Student: The target is a G3E family GTPase from Gemmiger formicilis, possibly just one domain of it: MFTSWGHETAHKYSHDELESILTTLDSGEYGAVLRAKGIVDGGDTWYEFDMVPGEHEIRTCGPDVTGKVCVIGSQLKEHEVEELFHA

The starting binder is a nanobody, numbered sequentially: QVQLVESGGGLVQAGDSLRLACAASGIKIDIFPIGWFRQAPGKEREYIARISSDGSSTYYADSVKGRYTISRDNAKNTAYLQMNSLKPEDTANYYCAAALLEYNLLYVSDYDYWGQGTQVTVSS

The predicted pose of the binder on its target:
Amino acid sequence: MFTSWGHETAHKYSHDELESILTTLDSGEYGAVLRAKGIVDGGDTWYEFDMVPGEHEIRTCGPDVTGKVCVIGSQLKEHEVEELFHA
Amino acid sequence: QVQLVESGGGLVQAGDSLRLACAASGIKIDIFPIGWFRQAPGKEREYIARISSDGSSTYYADSVKGRYTISRDNAKNTAYLQMNSLKPEDTANYYCAAALLEYNLLYVSDYDYWGQGTQVTVSS
């Protein structure tokens, strides 16, 4: 059975910051991540991202009211994941 | 393995009621919104209803509003679609779906996990 962490966030993420976050999630440092997905404010633009083990994608998109992120996995270190996303 | 399985479809007469169930396994769905879609022969998959992760908000397409009720029982890892006053035009394959984010949720592309469908046939 997988567990999940989901959060709204007002933090503004650069593309480089998102790349770093997703690479870190894929490392296994915060639990065995099965999937991460989000739509977030990037400042001048908005980003959506999708991550599975070994690969991820970040795309520009239109704005939303607030950023939203979700991480699914086993034995997730939820507090550390929250800190990783600055949420 | 994450899996959604619909059940409860069948052949009924116009005016009858049916209750569909969507049982999830491999993941708890208690943080995911759930949607129901249907697909009539030769048509595209059509959004019909959705429910927020905690069940506090429900939404319906105009074609089913007042006749269908979506609900969920997170303790049983299951969502439901109560369909009343069924019409022949409700004949379709019915799909449940789960989304990872509470965002948009009106389109097929907004949902991340899908069941295989259950057939509902309404004869006149």
């Amino acid at each position: 059975m997988f567990t999940s962490w989901g959060h709204e966030t007002a933090h503004k993420y650069s593309h480089d910051e998102l790349e770093s976050i997703l690479t870190t999630l894929d490392s296994g440092e915060y639990g065995a991540v099965l999937r991460a997905k989000g739509i977030v404010d990037g400042g001048d633009t908005w980003y959506e991202f999708d991550m599975v083990p070994g690969e991820h994608e970040i795309r520009t998109c239109g704005p939303d009211v607030t950023g939203k992120v979700c991480v699914i996995g086993s034995q997730l270190k939820e507090h550390e994941v929250e800190e990783l996303f600055h949420a | 393995q994450v899996q959604l399985v619909e059940s409860g479809g069948g052949l009924v007469q116009a005016g009858d009621s049916l209750r569909l169930a969507c049982a999830a396994s491999g993941i708890k769905i208690d943080i995911f919104p759930i949607g129901w879609f249907r697909q009539a022969p030769g048509k595209e998959r059509e959004y019909i209803a959705r429910i927020s992760s905690d069940g506090s908000s429900t939404y319906y397409a105009d074609s089913v509003k007042g006749r269908y009720t979506i609900s969920r029982d997170n303790a049983k890892n299951t969502a439901y679609l109560q369909m009343n006053s069924l019409k022949p035009e409700d004949t379709a394959n019915y799909y449940c779906a789960a989304a990872l984010l509470e965002y948009n949720l009106l389109y097929v592309s907004d949902y991340d996990y899908w069941g295989q469908g259950t057939q509902v046939t309404v004869s006149s």

Tutor: All the structures and binding outcomes we discuss are computed, not measured.

Student: The first trial puts glutamine in place of the binder's Tyr103, a CDR3 residue resting against the target's Ile39 and Asp64. Is binding worse or better?

Tutor: Predicted binding is far worse, and no reliable pose emerges. Polar glutamine probably cannot replace the ring's hydrophobic contact. The starting design remains the parent, the best so far on which each trial builds.

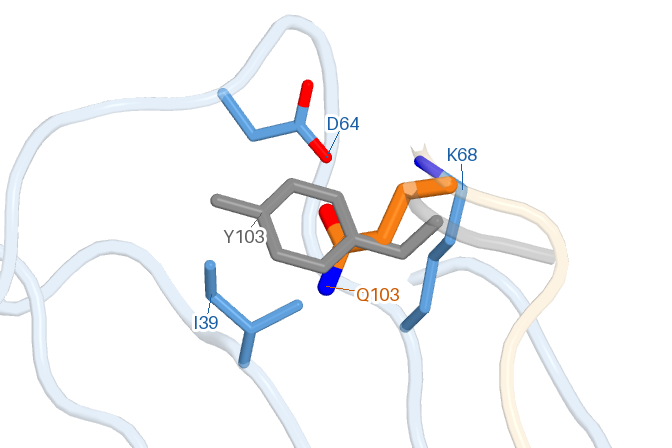
Glutamine in place of Tyr103 near the target's Ile39, Asp64 and Lys68, with the old side chain gray, the new one orange and target residues blue. Each close-up shows one of several predicted models, with close polar atoms joined by dashes; the text counts only contacts that most of the models share.

Student: CDR3's Leu100 lies against the target's Arg35, Lys37, Cys70 and Ile72. What happens with methionine in its place?

Tutor: Predicted binding improves, so this becomes the parent. Met100 keeps those strand contacts and adds the target's Ala36, while the binder's Tyr113 now meets Ile72. A longer, unbranched chain probably settles further into this patch.

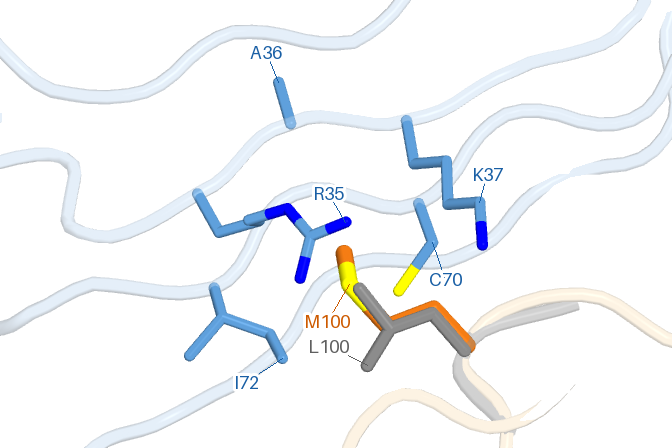
Methionine in place of Leu100, with the target's Arg35, Ala36, Lys37, Cys70 and Ile72.

Student: In CDR1, Gly26 forms a backbone hydrogen bond with the target's Phe2. What is the net effect of serine in its place?

Tutor: Essentially none is predicted, and the parent stays. Ser26 makes the same bond, which needs no side chain.

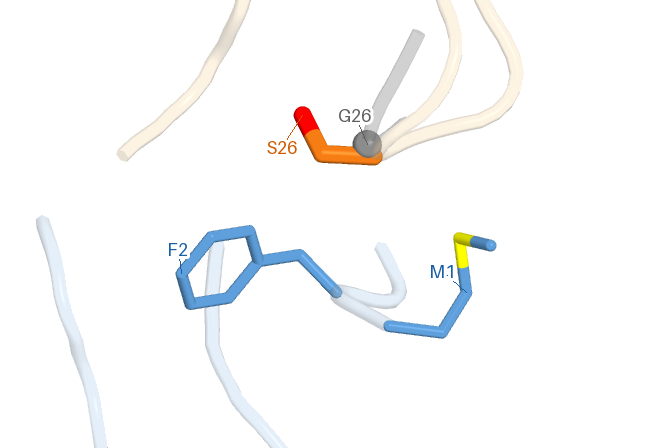
Serine in place of Gly26, beside the target's Met1 and Phe2.

Student: Take serine in place of CDR1's Phe32, which touches the target's Ile72, and tryptophan in place of Tyr103, by Ile39 and Asp64. How does the interaction change?

Tutor: It is greatly diminished in the prediction, with no dependable pose. Serine may give up useful hydrophobic surface, or tryptophan may be too bulky; this pair cannot tell us which.

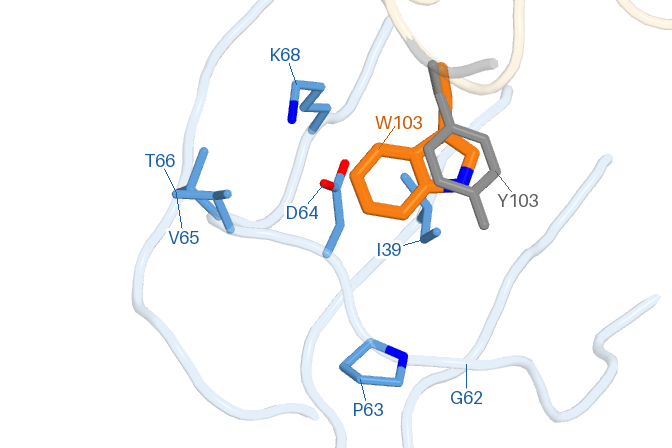
Tryptophan in place of Tyr103, near the target's Ile39, Gly62 to Thr66, and Lys68.

Student: CDR3's Leu101 nestles against the target's Lys37, Gly38, Lys68 and Val69. What is the consequence of phenylalanine in its place?

Tutor: Sharply reduced binding is predicted, without a convincing pose. Both residues are hydrophobic, so shape is the likely problem: a rigid ring may not fit where leucine does.

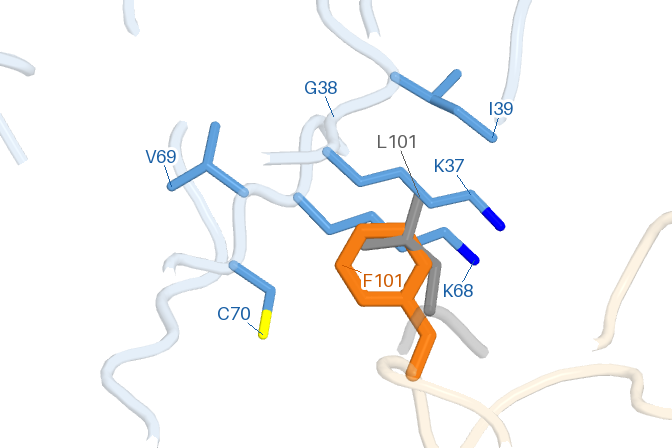
Phenylalanine in place of Leu101, with the target's Lys37 to Ile39 and Lys68 to Cys70.

Student: Now combine serine in place of Gly26, leucine in place of Phe32 and asparagine in place of CDR3's Glu102. The old residues bond to the target's Phe2, touch Ile72 and graze Lys68, respectively. Does recognition improve?

Tutor: No, predicted recognition is about the same, and the parent stays. Ser26 keeps the bond, Leu32 only brushes Ser4 and Cys70, and Asn102 still grazes Lys68. The binder's Lys28 gains contact with the target's Met1 and a backbone bond to Phe2, and its Ile31 meets Trp5, but its Val2 leaves Phe2. Gains and losses may cancel.

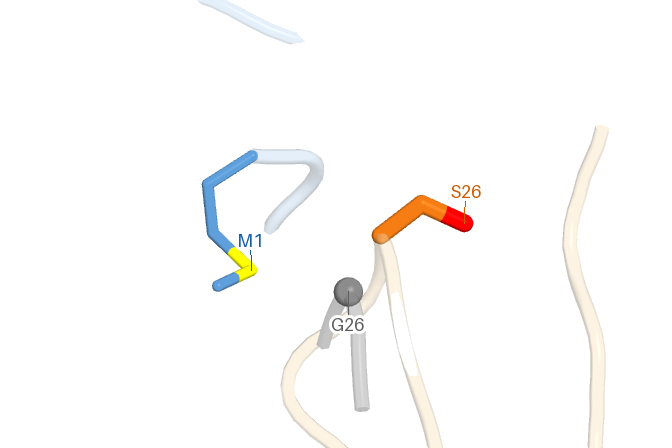
Serine in place of Gly26, beside the target's Met1.

Student: CDR3's Asp112 forms salt bridges with the target's Arg35 and Lys37. Is binding worse or better with glutamine there, plus leucine in place of Gly26, the partner of Phe2?

Tutor: Far worse, the prediction says, and the pose is uncertain. Neutral glutamine cannot form salt bridges, a plausible cause, though Leu26 could contribute.

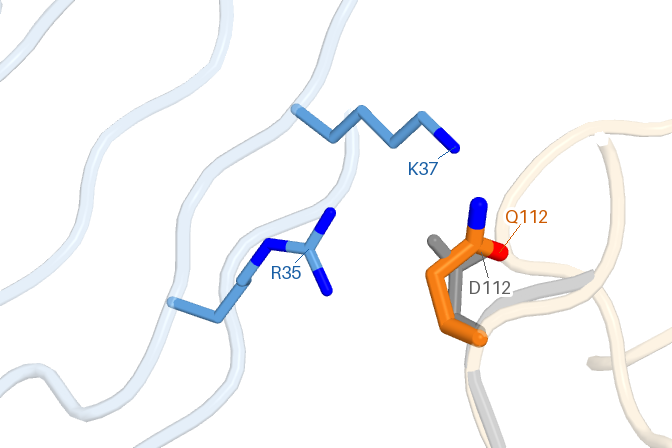
Glutamine in place of Asp112, near the target's Arg35 and Lys37.

Student: What happens with alanine in place of Tyr107, a CDR3 residue with no lasting target contact?

Tutor: Predicted binding stays level, and the parent is kept. Alanine makes no consistent contact either, so the ring seems dispensable.

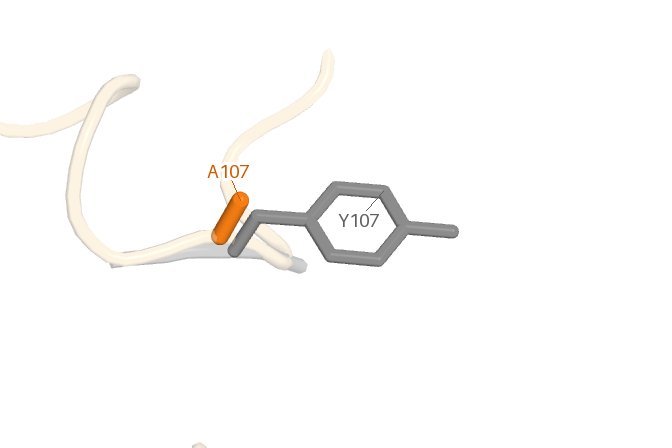
Alanine in place of Tyr107, with no target residue close enough to draw.

Student: What is the net effect of leucine in place of both Phe32, on the target's Ile72, and Met100, on Arg35 to Lys37, Cys70 and Ile72?

Tutor: A large predicted loss. Leu100 misses Ala36, Leu32 merely skims Ser4, and the binder's Val2 loses the target's Phe2. Leu32 was tolerated in a combination that kept methionine, so perhaps the two replacements together leave this patch underfilled.

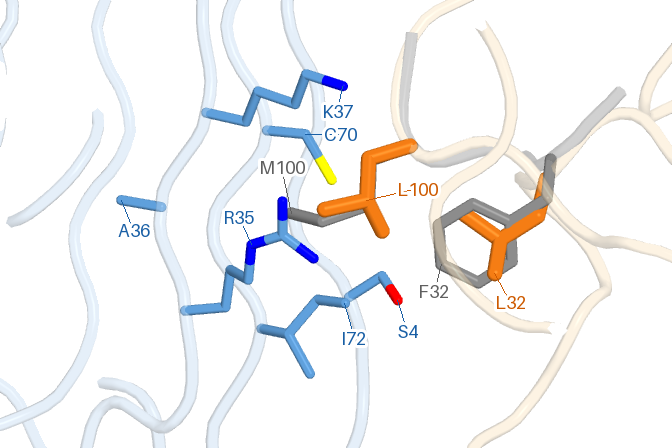
Leucine in place of Met100 and Phe32, with the target's Ser4, Arg35 to Lys37, Cys70 and Ile72.

Student: How is the interaction altered by valine in place of Tyr103, beside the target's Ile39 and Asp64, with arginine in place of Asp112, which pairs with Arg35 and Lys37?

Tutor: It is severely diminished in the model, and no trustworthy pose remains. Arginine would face positive charges and probably be repelled, while valine may be too short. Their effects cannot be separated.

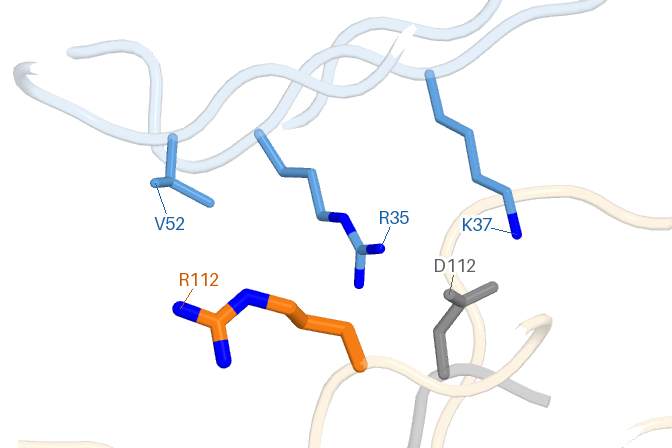
Arginine in place of Asp112, near the target's Arg35, Lys37 and Val52.

Student: Consider tyrosine in place of Gly26, leucine in place of Ile27 and phenylalanine in place of Leu101. Gly26 bonds to the target's Phe2, Ile27 touches Phe2 and Ile72, and Leu101 touches Lys37, Gly38, Lys68 and Val69. What follows?

Tutor: Much reduced predicted binding, in a different pose. Tyr26 bonds through its backbone to the target's Gly62, Leu27 meets Ile39, and Phe101 lies against Gly6, His7 and Lys68. Phe101 was damaging alone, so it may suffice to displace the binder.

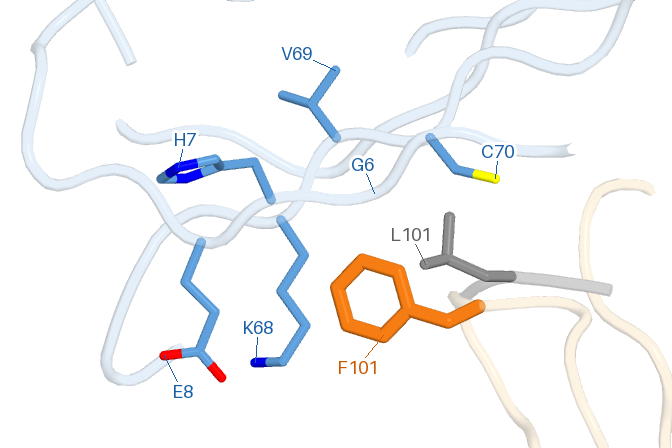
Phenylalanine in place of Leu101, with the target's Gly6 to Glu8 and Lys68 to Cys70.

Student: Does recognition improve with serine in place of Gly26, bonded to the target's Phe2, and leucine in place of Tyr103, against Ile39 and Asp64?

Tutor: Yes, predicted recognition improves, and both replacements enter the parent. Ser26 preserves the bond, while Leu103 rests against Lys68 instead, perhaps along its hydrocarbon stem. Serine alone changed little, which points to leucine as the likelier cause.

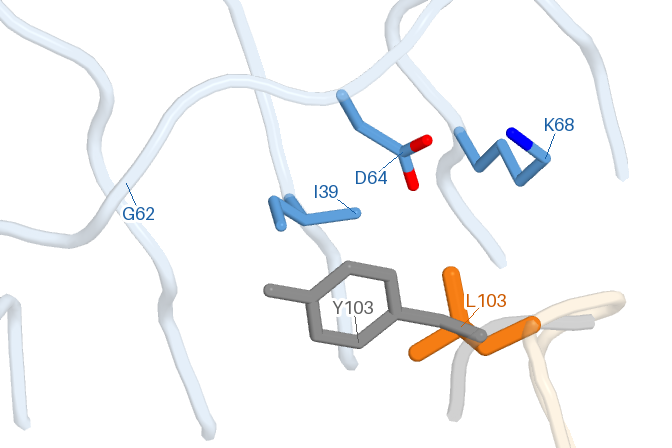
Leucine in place of Tyr103, with the target's Ile39, Gly62, Asp64 and Lys68.

Student: Next come tyrosine in place of Ser26, isoleucine in place of Phe32 and phenylalanine in place of Leu101. The old residues meet the target's Phe2, Ile72 and the patch around Gly38, respectively. Worse or better?

Tutor: Far worse by prediction, with no credible pose. Phe101 is again the suspect, so we learn little about the other two.

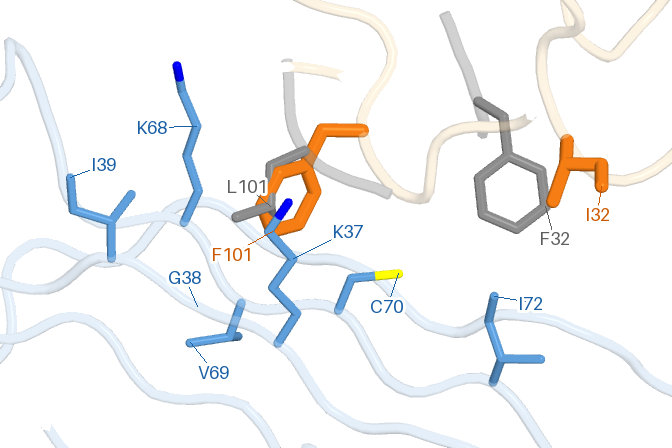
Phenylalanine in place of Leu101 and isoleucine in place of Phe32, with the target's Lys37 to Ile39, Lys68 to Cys70, and Ile72.

Student: What happens with tyrosine in place of Phe32, next to the target's Ile72, and asparagine in place of Asp112, salt-bridged to Arg35 and Lys37?

Tutor: Predicted binding deteriorates steeply, and the binder finds no clear pose. Losing the charge is a likely reason, although tyrosine's added hydroxyl might also interfere.

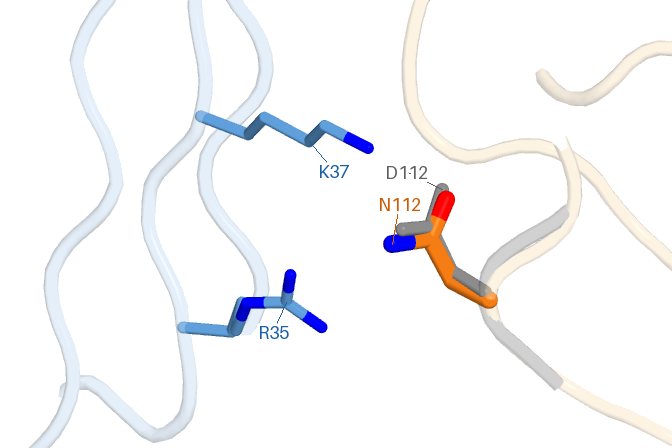
Asparagine in place of Asp112, near the target's Arg35 and Lys37.

Student: The parent's Ile31 in CDR1 touches the target's Ser4 and Trp5, Phe32 touches Ile72, and Glu102 touches Lys68. What is the net effect of histidine, leucine and asparagine in their respective places?

Tutor: A predicted net gain, and all three are carried forward. His31 and Leu32 only brush Ser4, and Asn102 only grazes Lys68, so their own contacts do not explain it. The binder's Lys28 gains contact with the target's Met1 and a backbone bond to Phe2. That may help, but it also appeared earlier without a gain, and no single replacement earns the credit.

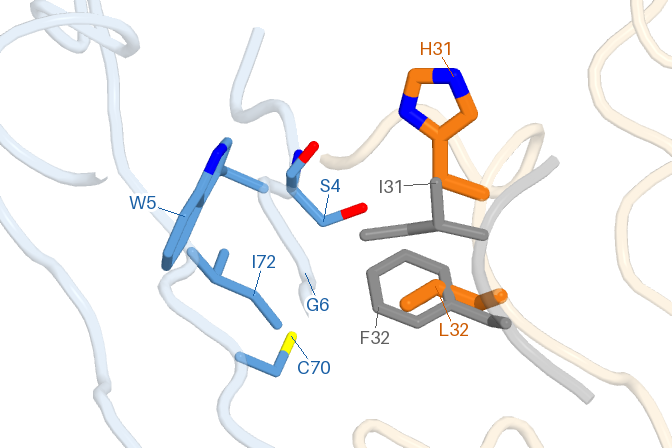
Histidine in place of Ile31 and leucine in place of Phe32, with the target's Ser4 to Gly6, Cys70 and Ile72.

Student: How does isoleucine in place of Met100, which spans the target's Arg35 to Lys37, Cys70 and Ile72, alter the interaction?

Tutor: The modelled interaction is diminished, so methionine stays. Like leucine, isoleucine keeps the other contacts but misses Ala36, suggesting that branched chains lack the reach.

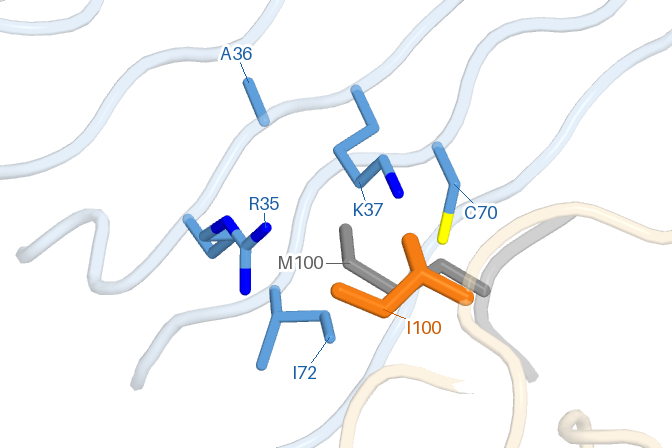
Isoleucine in place of Met100, with the target's Arg35, Ala36, Lys37, Cys70 and Ile72.

Student: What is the consequence of asparagine alone in place of Asp112, the partner of the target's Arg35 and Lys37?

Tutor: Greatly reduced predicted binding, with no reliable pose. Asparagine is nearly aspartate's size but neutral, so this is the clearest sign that the charge matters.

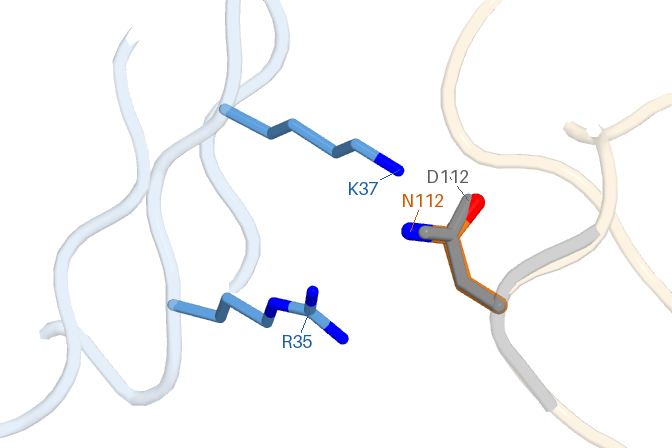
Asparagine in place of Asp112, beside the target's Arg35 and Lys37.

Student: Does glycine in place of Ser26, whose backbone bonds to the target's Phe2, improve recognition?

Tutor: No, predicted recognition is practically unaffected, and serine stays. The bond persists, again suggesting that serine's side chain adds little.

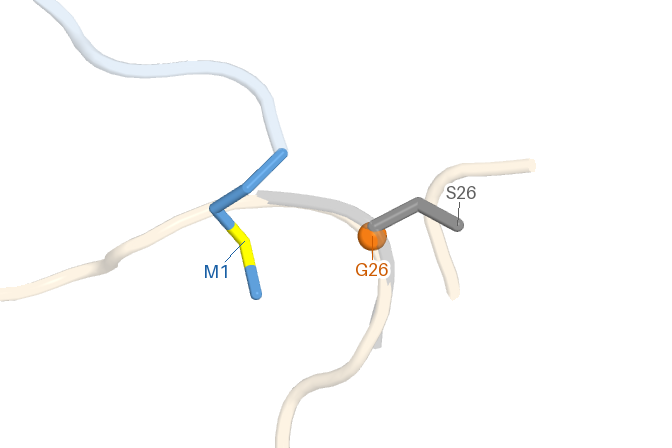
Glycine in place of Ser26, beside the target's Met1.

Student: Is binding worse or better with asparagine in place of Ser26, bonded to the target's Phe2, and valine in place of Leu101, against Lys37, Gly38, Lys68 and Val69?

Tutor: It is predicted to be worse, so the parent stands. Asn26 keeps the bond and also leans on Phe2, and the binder's Leu103 picks up the target's Ile39. But Val101 loses Gly38 and Val69. It probably underfills the site, though its effect is not isolated.

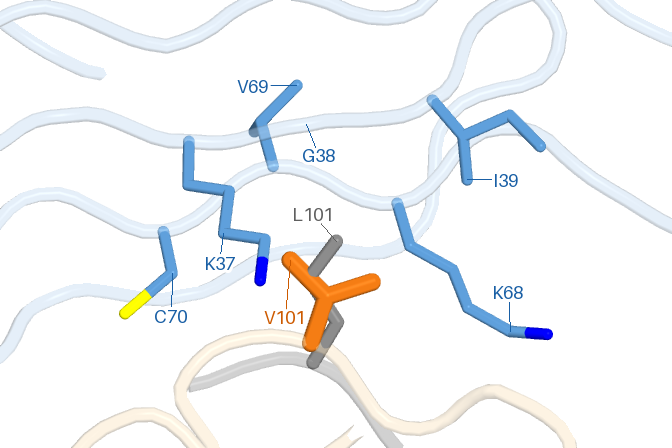
Valine in place of Leu101, with the target's Lys37 to Ile39 and Lys68 to Cys70.

Student: Which design is best overall?

Tutor: The one carrying Ser26, His31, Leu32, Met100, Asn102 and Leu103. Its modelled interface is confident, and it is predicted to bind far better than the start: QVQLVESGGGLVQAGDSLRLACAASSIKIDHLPIGWFRQAPGKEREYIARISSDGSSTYYADSVKGRYTISRDNAKNTAYLQMNSLKPEDTANYYCAAAMLNLNLLYVSDYDYWGQGTQVTVSS

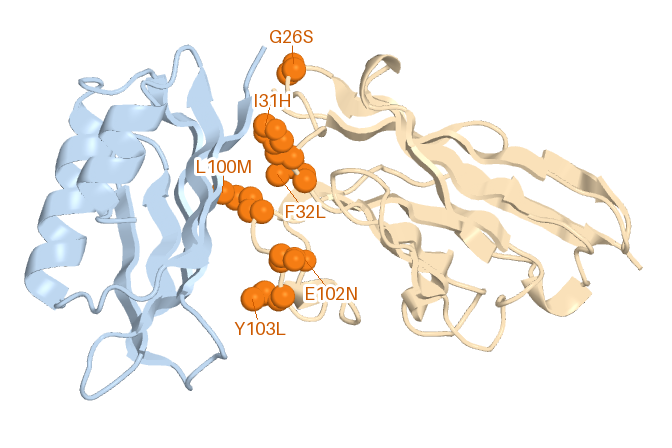
The final complex, with the target pale blue, the binder pale orange and side chains that differ from the start as orange spheres.

Student: What does this target want from a binder?

Tutor: The predictions favor a CDR3 fitted closely to the target's strands. That means a negative charge at binder position 112 facing Arg35 and Lys37, a long, flexible methionine at 100 reaching Ala36, and leucine at 101 against Gly38 and Val69. Leucine also appears favored at 103, although the final interface does not feature it among the main contacts.

In CDR1, the backbones of binder residues 26 and 28 hold the target's Phe2, with glycine or serine equally suitable at 26. The binder's Ile27 covers Phe2 and Ile72, and its Tyr113 also meets Ile72.

The predictions argue against neutral or positive residues at 112, branched chains at 100, phenylalanine and probably valine at 101, and glutamine at 103.